# A helical minibinder against a Corynebacterium DUF306 protein

The starting design is an 81-residue minibinder that sets three helices and a loop against its target, a DUF306 domain-containing protein from Corynebacterium. Every structure and binding effect described here comes from computation, and none from measurement.

The target, possibly one domain of the full protein: MRTPVRGTGVVTVLVTSALLLTACGDDDRAPADVTDIRWQVTAVGDASFAAAAQARTWLALGANSFTGSSGCVQFTGTLDWSGSGDSATVTFSDIATRTDGSCIPGDEFNAGQITDLLDDGPLRWTYNDANTLRHLRLWVDGDPSNGISFAG

The starting design: SFVIQFINYAARQLRSAKENGEDADEVIKQFADSVGDKEQLRKALKEAAKDMDGEEAEKKKRLLEAILDADAEKFEEVLNQ

Predicted starting complex, target first:
């Protein structure tokens, strides 16, 4: 007998898991845990945001585009996810802003700080989902204090 | 640096509020209320000020403290020194 079927069994789960991983790894490289979430900005650079500022400042990251807001200022643009693991980056481009509605002090300042950092070329990023709270951080490679932190 | 730009922007907004008859104490309070960690911002200013002369560094420190205290009158006094 070549191989006894009783002792070996069919590992259907293995094949399914491998196919799902391979199919999800196409050219977008968009991380499913990070995309399609409304990320509230909690800090820019060395400045933590109070709850009132966090409520007004957010990004939503897609596979190829992003949107966001700093109160009266709306952002849109293009993004490109690249690499994997410790070399993963995201690059923002074609960043456009539009003022919509009434501004409070700080809306335009925070918009400028956010968009200037996003426009700094490829950003490193990390995601942490411990303790039911999601955290995202983006930063300029080699300059970890030059970054944006989020809660989702 | 964020903290230096923050101070400069607050100065512009307070000047605009004065020119437009707006409540400067309410404007500066909104800046103060946007800060989540005041000590982190103080440390950031200390770091940014290392390359300044002592008078400029002290003026920036007093301006930041006026923002964090939501004290528009004090901010204006220091700004005009």
């Amino acid at each position: 007998m070549r191989t006894p079927v009783r002792g070996t069994g069919v590992v259907t789960v293995l094949v399914t898991s491998a196919l799902l991983l391979t199919a999800c790894g196409d050219d977008d490289r968009a991380p499913a845990d990070v995309t399609d979430i409304r990320w509230q900005v909690t800090a820019v650079g060395d400045a933590s945001f109070a709850a009132a500022a966090q409520a007004r400042t957010w990004l939503a990251l897609g596979a190829n585009s992003f949107t966001g807001s700093s109160g009266c200022v709306q952002f849109t643009g293009t993004l490109d996810w690249s690499g994997s693991g410790d070399s993963a980056t995201v690059t923002f481009s074609d960043i456009a802003t539009r003022t919509d509605g009434s501004c409070i002090p700080g809306d335009e300042f925070n918009a400028g700080q956010i968009t200037d950092l996003l426009d700094d070329g490829p950003l490193r990023w990390t995601y942490n989902d411990a303790n039911t709270l999601r955290h995202l951080r983006l930063w300029v490679d080699g300059d970890p204090s030059n970054g944006i932190s989020f809660a989702g | 640096s964020f903290v230096i730009q923050f101070i400069n922007y607050a100065a512009r907004q307070l000047r605009s509020a004065k020119e437009n008859g707006e409540d400067a104490d309410e404007v500066i309070k909104q800046f103060a209320d946007s800060v989540g960690d005041k000590e982190q911002l103080r440390k950031a200013l200390k770091e940014a000020a290392k390359d300044m002369d002592g008078e400029e560094a002290e003026k920036k420190k007093r301006l930041l403290e006026a923002i964090l205290d939501a004290d528009a009158e004090k901010f204006e006094e220091v700004l005009n020194q």

Target residues are always labelled as such, and all others belong to the binder. On helix 1, F2, Q5, F6 and Y9 gather around target F109. On helix 2, V27, Q30 and F31 lie against target P105. S34 and the loop residue G36 make backbone hydrogen bonds to target A50 and S48, respectively. Helix 3 brings Q40, L41 and A44 alongside target D46, A47 and S48. Each variant is made from the running best, initially this design.

## The helices and their footholds

Q: What happens when F2->S, S34->F and V35->S come together? F2 touches target V44, A47, F109 and Q113, S34 bonds to the backbone of target A50, and V35 grazes target S48 and A50.

A: The predicted effect is strongly negative, and the binder can no longer be placed reliably. Replacing a well-surrounded ring with serine could leave a gap, but the three mutations cannot be judged separately here.

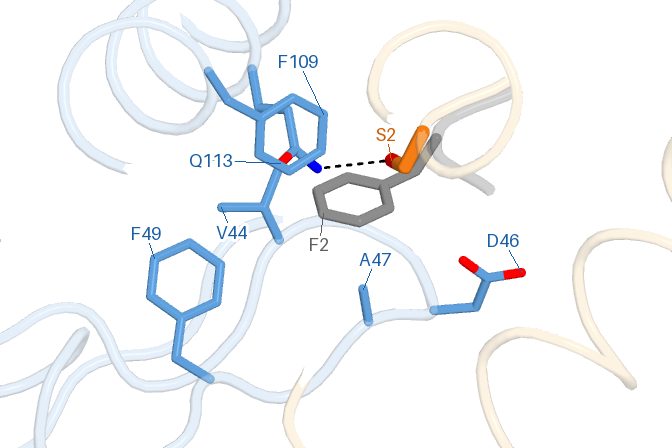
F2->S near target V44, A47, F109 and Q113, with the old side chain in gray, the new one in orange and target residues in blue. Each close-up shows one of several predicted models, with close polar atoms joined by dashes; the description keeps to bonds found in a majority of the models.

Q: A44 rests its methyl group against target D46. How does A44->D fare?

A: It is predicted to be severely damaging, with no dependable model of the complex. The likely cause is a larger, negatively charged side chain pressed against another negative charge.

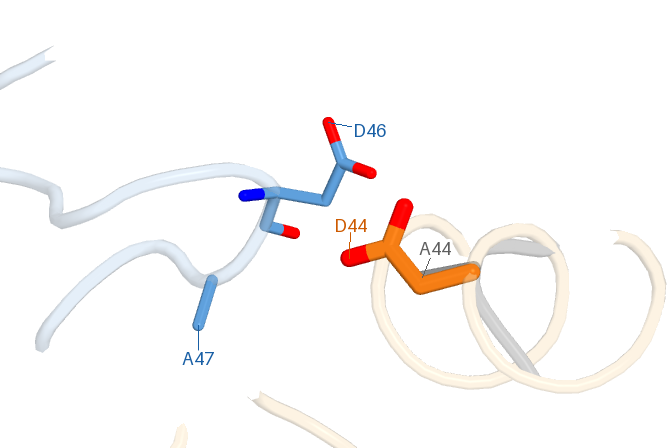
A44->D beside target D46 and A47, with the variant overlaid on the earlier design's pose.

Q: On helix 2, Q30 lies against target P105. What does Q30->R do?

A: This mutation is expected to hurt. Arginine touches target I104 as well as target P105, so the contacts do not explain the result. Perhaps a charge is poorly suited to these nonpolar neighbors.

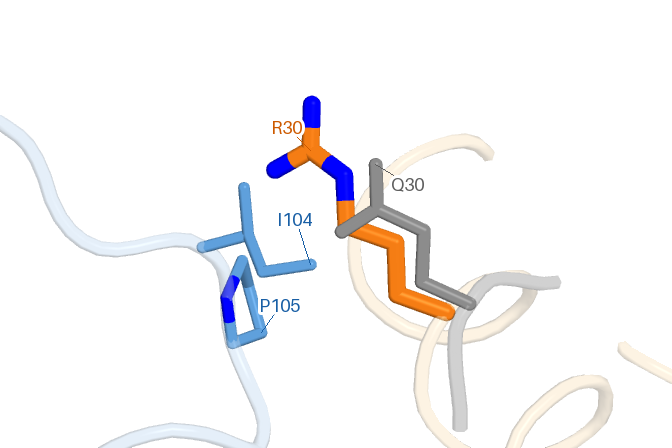
Q30->R next to target I104 and P105.

Q: S34, at the end of helix 2, meets target A50 through its backbone. What follows from S34->Q?

A: The predicted effect is strongly positive, and this variant becomes the running best. Q34 keeps the backbone bond, touches target A53 and hydrogen-bonds to target N110, while F2 gains contact with target F49. Glutamine's length probably carries its amide to a partner that serine cannot reach.

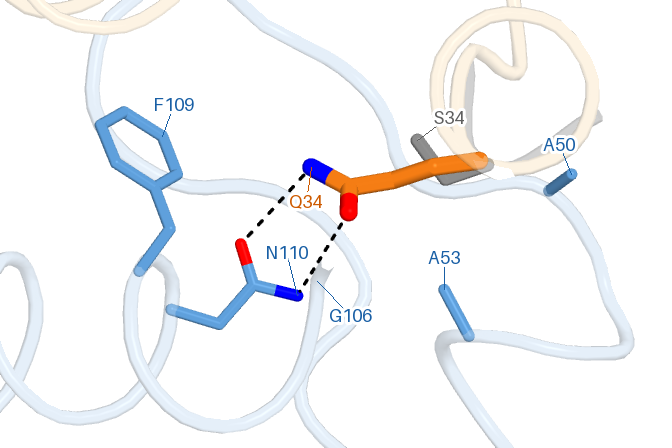
S34->Q among target A50, A53, G106, F109 and N110.

Q: What about F2->L, Q5->F and V35->I together? F2 now touches target V44, A47, F49, F109 and Q113. Q5 meets target F109 and hydrogen-bonds to target Q113, while V35 skims target S48 and A50.

A: The combination is expected to hurt badly, and no clear binding arrangement emerges. Leucine may fill the ring's space poorly, and a phenylalanine side chain cannot replace Q5's hydrogen bond, though neither effect is isolated.

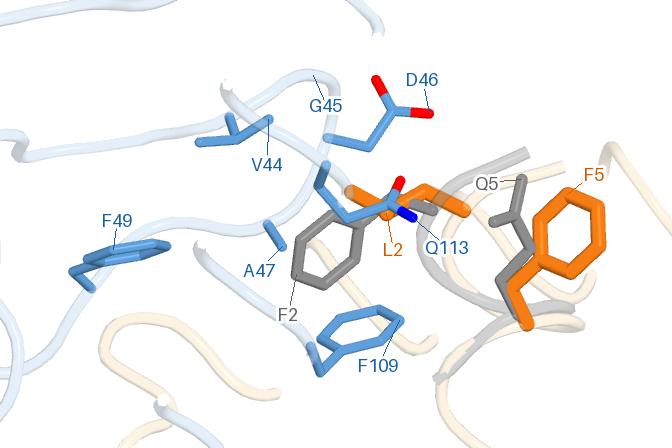
F2->L and Q5->F near target V44, A47, F49, F109 and Q113.

## The loop beside target S48

Q: G36 makes a backbone-to-backbone hydrogen bond with target S48. What comes of G36->P?

A: It is predicted to be highly damaging, leaving the binder's position uncertain. Proline lacks a backbone NH and cannot adopt many of glycine's conformations, either of which could disrupt the pairing between the two chains.

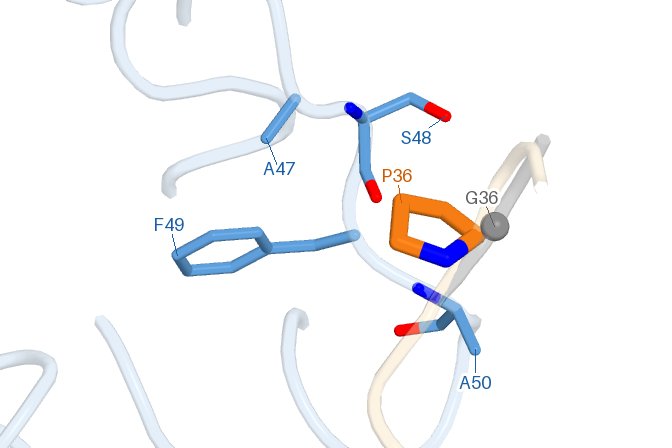
G36->P by target A47, S48, F49 and A50, with the variant superimposed on the earlier design's pose.

Q: Next door, D37 hydrogen-bonds through its backbone to target S48. What does D37->E do, keeping the charge and adding a carbon?

A: The predicted effect is negative. E37 retains its own bond, but Q40 loses its hydrogen bond to the backbone of target S48. The longer side chain may shift its neighbors, although it is unclear whether that loss accounts for the outcome.

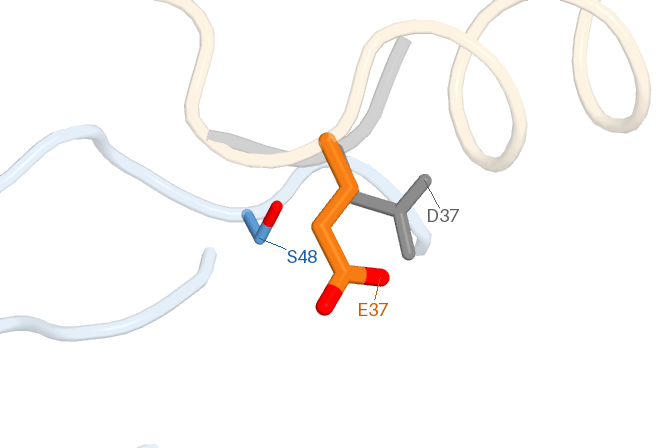
D37->E alongside target S48.

## Around target F109, D46 and A47

Q: Q5 touches target F109 and hydrogen-bonds to target Q113. How does the shorter amide of Q5->N compare?

A: It is predicted to be advantageous, so N5 joins Q34 in the running best. Asparagine makes the same contacts, which leaves the gain unexplained. One possibility is that a shorter side chain gives up less freedom when held in place.

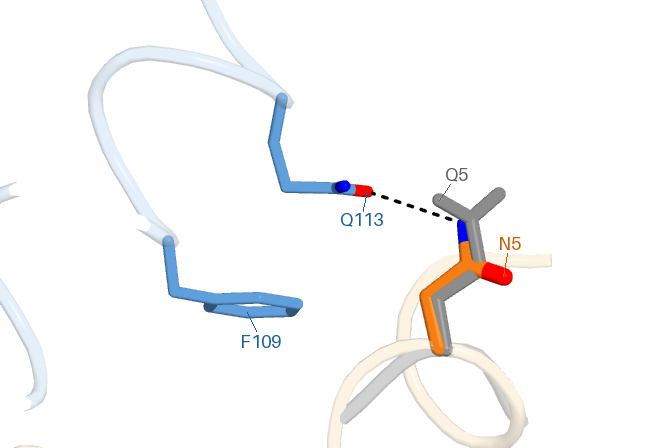
Q5->N with target F109 and Q113.

Q: On helix 3, L41 leans on target A47. What is the result of L41->D?

A: The predicted effect is sharply negative, and the model finds no trustworthy placement. Aspartate probably removes a hydrophobic contact while putting a charge where little can compensate for lost water. Nearby target D46 may add repulsion.

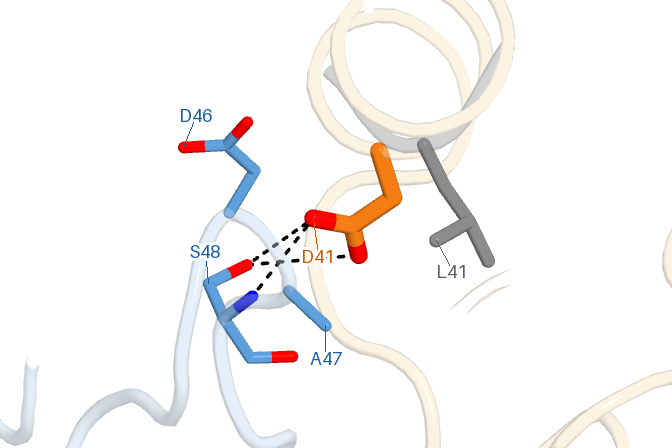
L41->D near target D46, A47 and S48.

Q: F6 touches target F109, F31 touches target P105, and D33 just brushes target A50. What happens with F6->M, F31->L and D33->K?

A: The set is predicted to be tolerated, with little net change, and is not carried forward. M6 still meets target F109, L31 only grazes target G106, and K33 stays marginal to target A50. V27 now rests on target P105, as in the starting design. Keeping positions 6 and 31 hydrophobic may preserve enough packing.

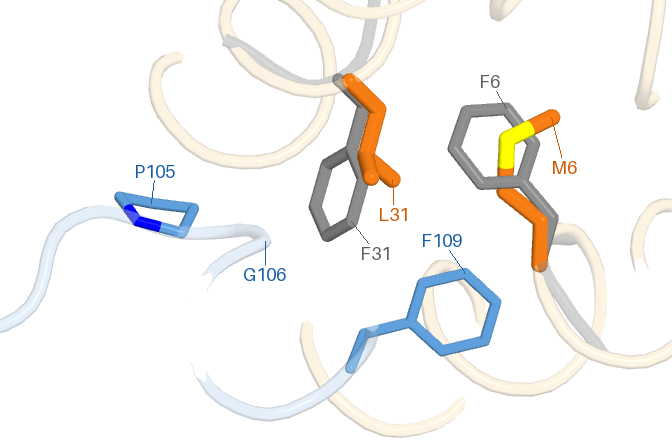
F6->M and F31->L around target P105, G106 and F109.

Q: Y9 sits against target F109. What does removing its hydroxyl with Y9->F do?

A: It is expected to hurt greatly. F9 still touches target F109, so the contacts offer no explanation. The hydroxyl might interact with water or help position the ring, but both ideas are conjecture.

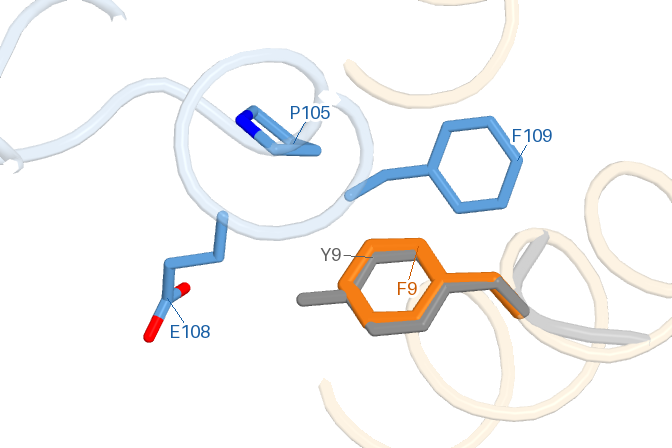
Y9->F beside target P105, E108 and F109.

Q: E47, on helix 3, has no consistent contact with the target. What follows from reversing its charge with E47->R?

A: The predicted effect is about neutral, and the running best stands. R47 does form a salt bridge with target D46. The costs of shedding water and ordering a long side chain may offset that attraction.

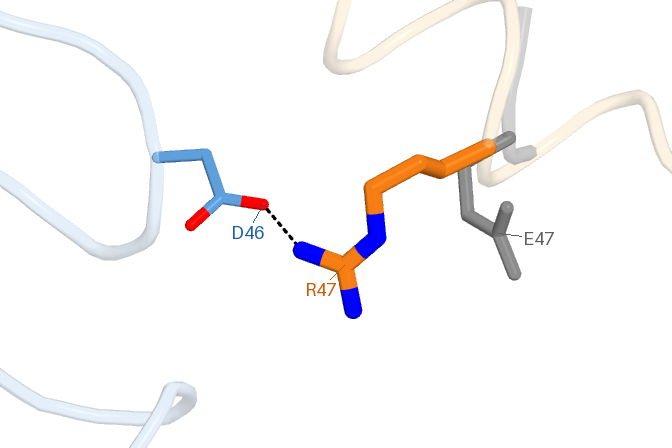
E47->R with target D46.

Q: How do F2->L, Y9->G and Q34->V fare together? F2 lies among target V44, A47, F49, F109 and Q113, and Y9 touches target F109. Q34 meets target A53 and hydrogen-bonds to target A50 and N110.

A: They are predicted to be very damaging, and no convincing complex results. Two rings and an amide disappear at once, and glycine may weaken helix 1. Any of these could contribute.

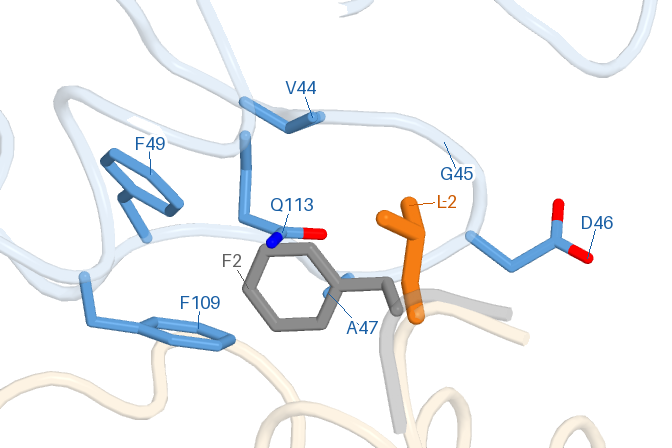
F2->L among target V44, A47, F49, F109 and Q113, with the variant placed on the earlier design's pose.

Q: F6 presents its ring to target F109. What does F6->M do alone?

A: It is predicted to be tolerated, making essentially no difference, so the running best keeps F6. Methionine maintains the contact, and F31 now reaches target F109 too. A flexible hydrophobic chain apparently serves as well as a ring here.

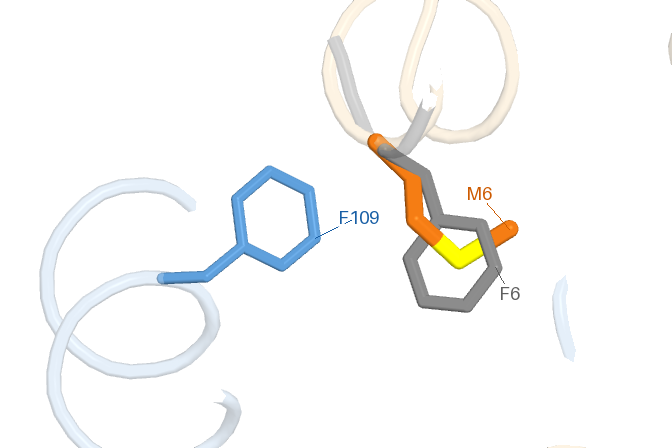
F6->M next to target F109.

Q: What happens when F2->Y, F6->M and E47->R are combined? F2 contacts target V44, A47, F49, F109 and Q113, F6 meets target F109, and E47 has no regular partner.

A: The combination is expected to help, and all three mutations enter the running best. Y2 keeps the ring's contacts and adds a hydrogen bond to target N110. M6 and F31 touch target F109, and R47 pairs with target D46. Since the other two mutations are each neutral alone, the new hydroxyl is a plausible contributor, but no variant isolates it from a joint effect.

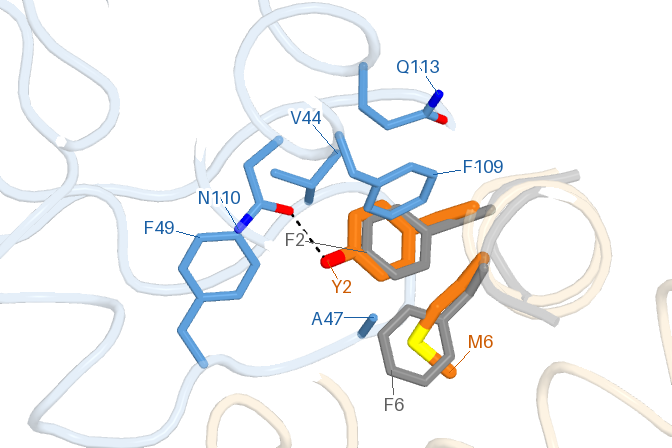
F2->Y and F6->M amid target V44, A47, F49, F109, N110 and Q113.

Q: Y2 has its ring contacts and its bond to target N110, F31 touches target P105 and F109, and D33 skims target A50. What comes of Y2->F, F31->P and D33->L?

A: The predicted effect is heavily negative. F2 lacks the contacts with target N110 and F49, P31 meets target A52 instead, and L33 has no lasting partner. Packing is also lost between N5 and target Q113, M6 and target F109, and Q30 and target I104, while Y9, Q30 and A32 gain contacts with target G106. Proline may distort helix 2 and shift the interface, though its share cannot be separated.

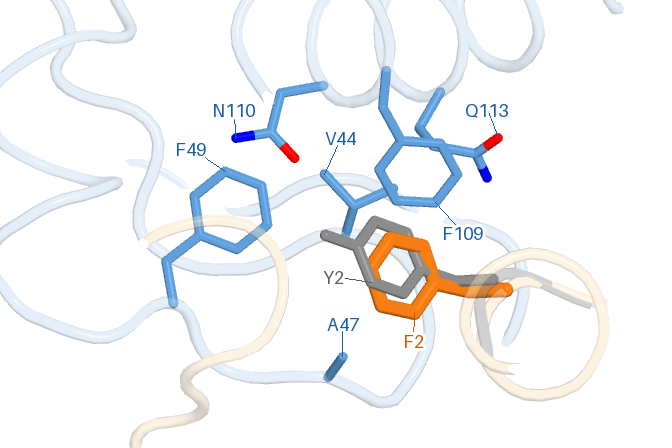
Y2->F near target V44, A47, F49, F109, N110 and Q113.

## The loop and helix 2

Q: D37 still bonds through its backbone to target S48. What does D37->T do?

A: It is predicted to be severely damaging. T37 makes no consistent target contact and Q40 no longer lies against target D46, although Q34 gains contact with target G106. An uncharged, branched side chain may favor a different loop shape, which would explain how it disturbs a backbone bond.

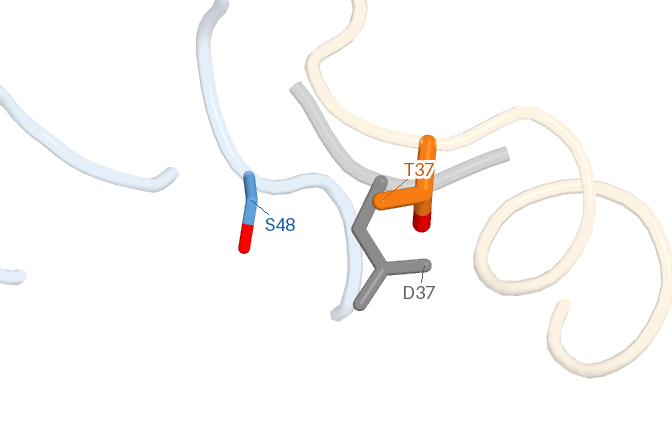
D37->T beside target S48.

Q: Starting from that same bond to target S48, how does D37->E fare now that the binder carries Y2, N5, M6 and R47?

A: Here it is predicted to be tolerated, with no clear change, and D37 stays. E37 again keeps its bond, and Q40 again loses its bond to the backbone of target S48. The same contact changes thus accompany different outcomes, suggesting that the cost depends on the rest of the interface.

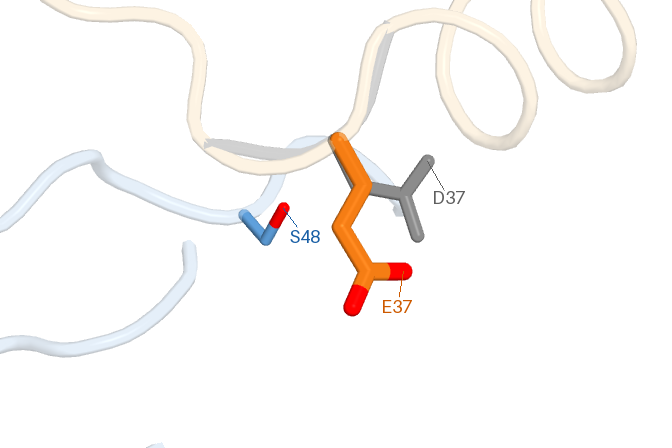
D37->E shown with target S48.

Q: F31 lies against target P105 and F109. What is the effect of F31->Q?

A: It is expected to hurt. Q31 keeps only a glancing contact with target F109. A polar amide probably covers this nonpolar patch less well than a hydrophobic side chain does.

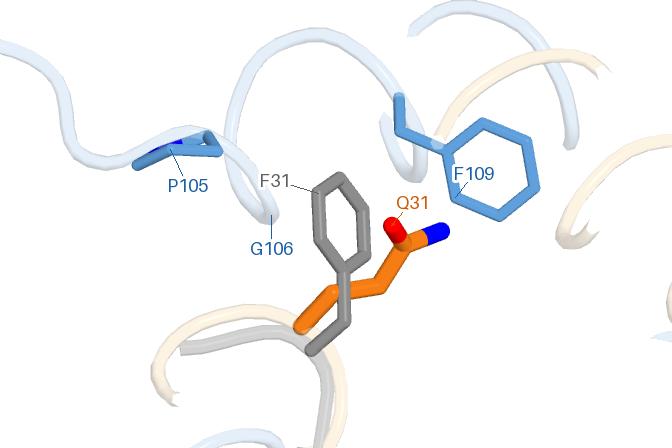
F31->Q near target P105, G106 and F109.

## The interface as a whole

The best design overall carries F2->Y, Q5->N, F6->M, S34->Q and E47->R. Relative to the start, their predicted effect is strongly positive, and the interface is modelled with confidence.

Its sequence: SYVINMINYAARQLRSAKENGEDADEVIKQFADQVGDKEQLRKALKRAAKDMDGEEAEKKKRLLEAILDADAEKFEEVLNQ

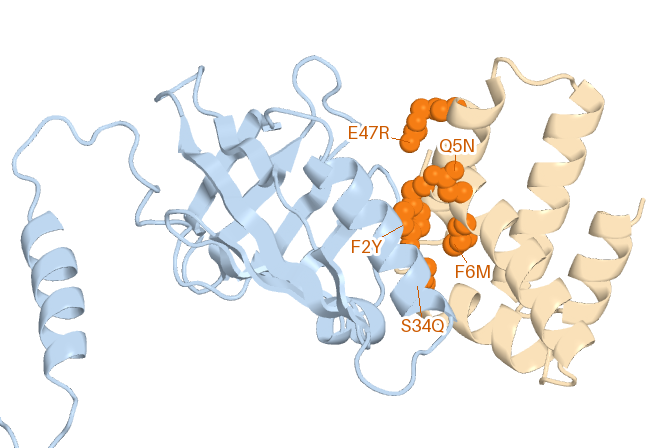
The whole final complex, with the target in pale blue, the binder in pale orange and side chains that differ from the start as orange spheres.

The predictions favor a binder that covers target F109 and P105 with hydrophobic groups and offers hydrogen bonds to target N110 and Q113. That means an aromatic ring at position 2, tyrosine in the best design, with asparagine at 5 and glutamine at 34, the most helpful single mutation. Position 9 prefers tyrosine to phenylalanine, for reasons the contacts do not reveal. Position 6 accepts phenylalanine or methionine, and position 31 appears to need a hydrophobic side chain.

Along the target loop from D46 to A50, the predictions favor close backbone pairing, supported by glycine at 36, an acidic residue at 37 (aspartate is the safer choice) and the hydrogen bonds of Q40, itself never varied. Nonpolar L41 and small A44 suit this stretch, while the salt bridge from R47 brings no clear predicted gain alone. The changes to avoid are aspartate at 41 or 44, proline at 36, threonine at 37, arginine at 30, glutamine at 31, and combinations that remove the ring at 2 or put proline into helix 2.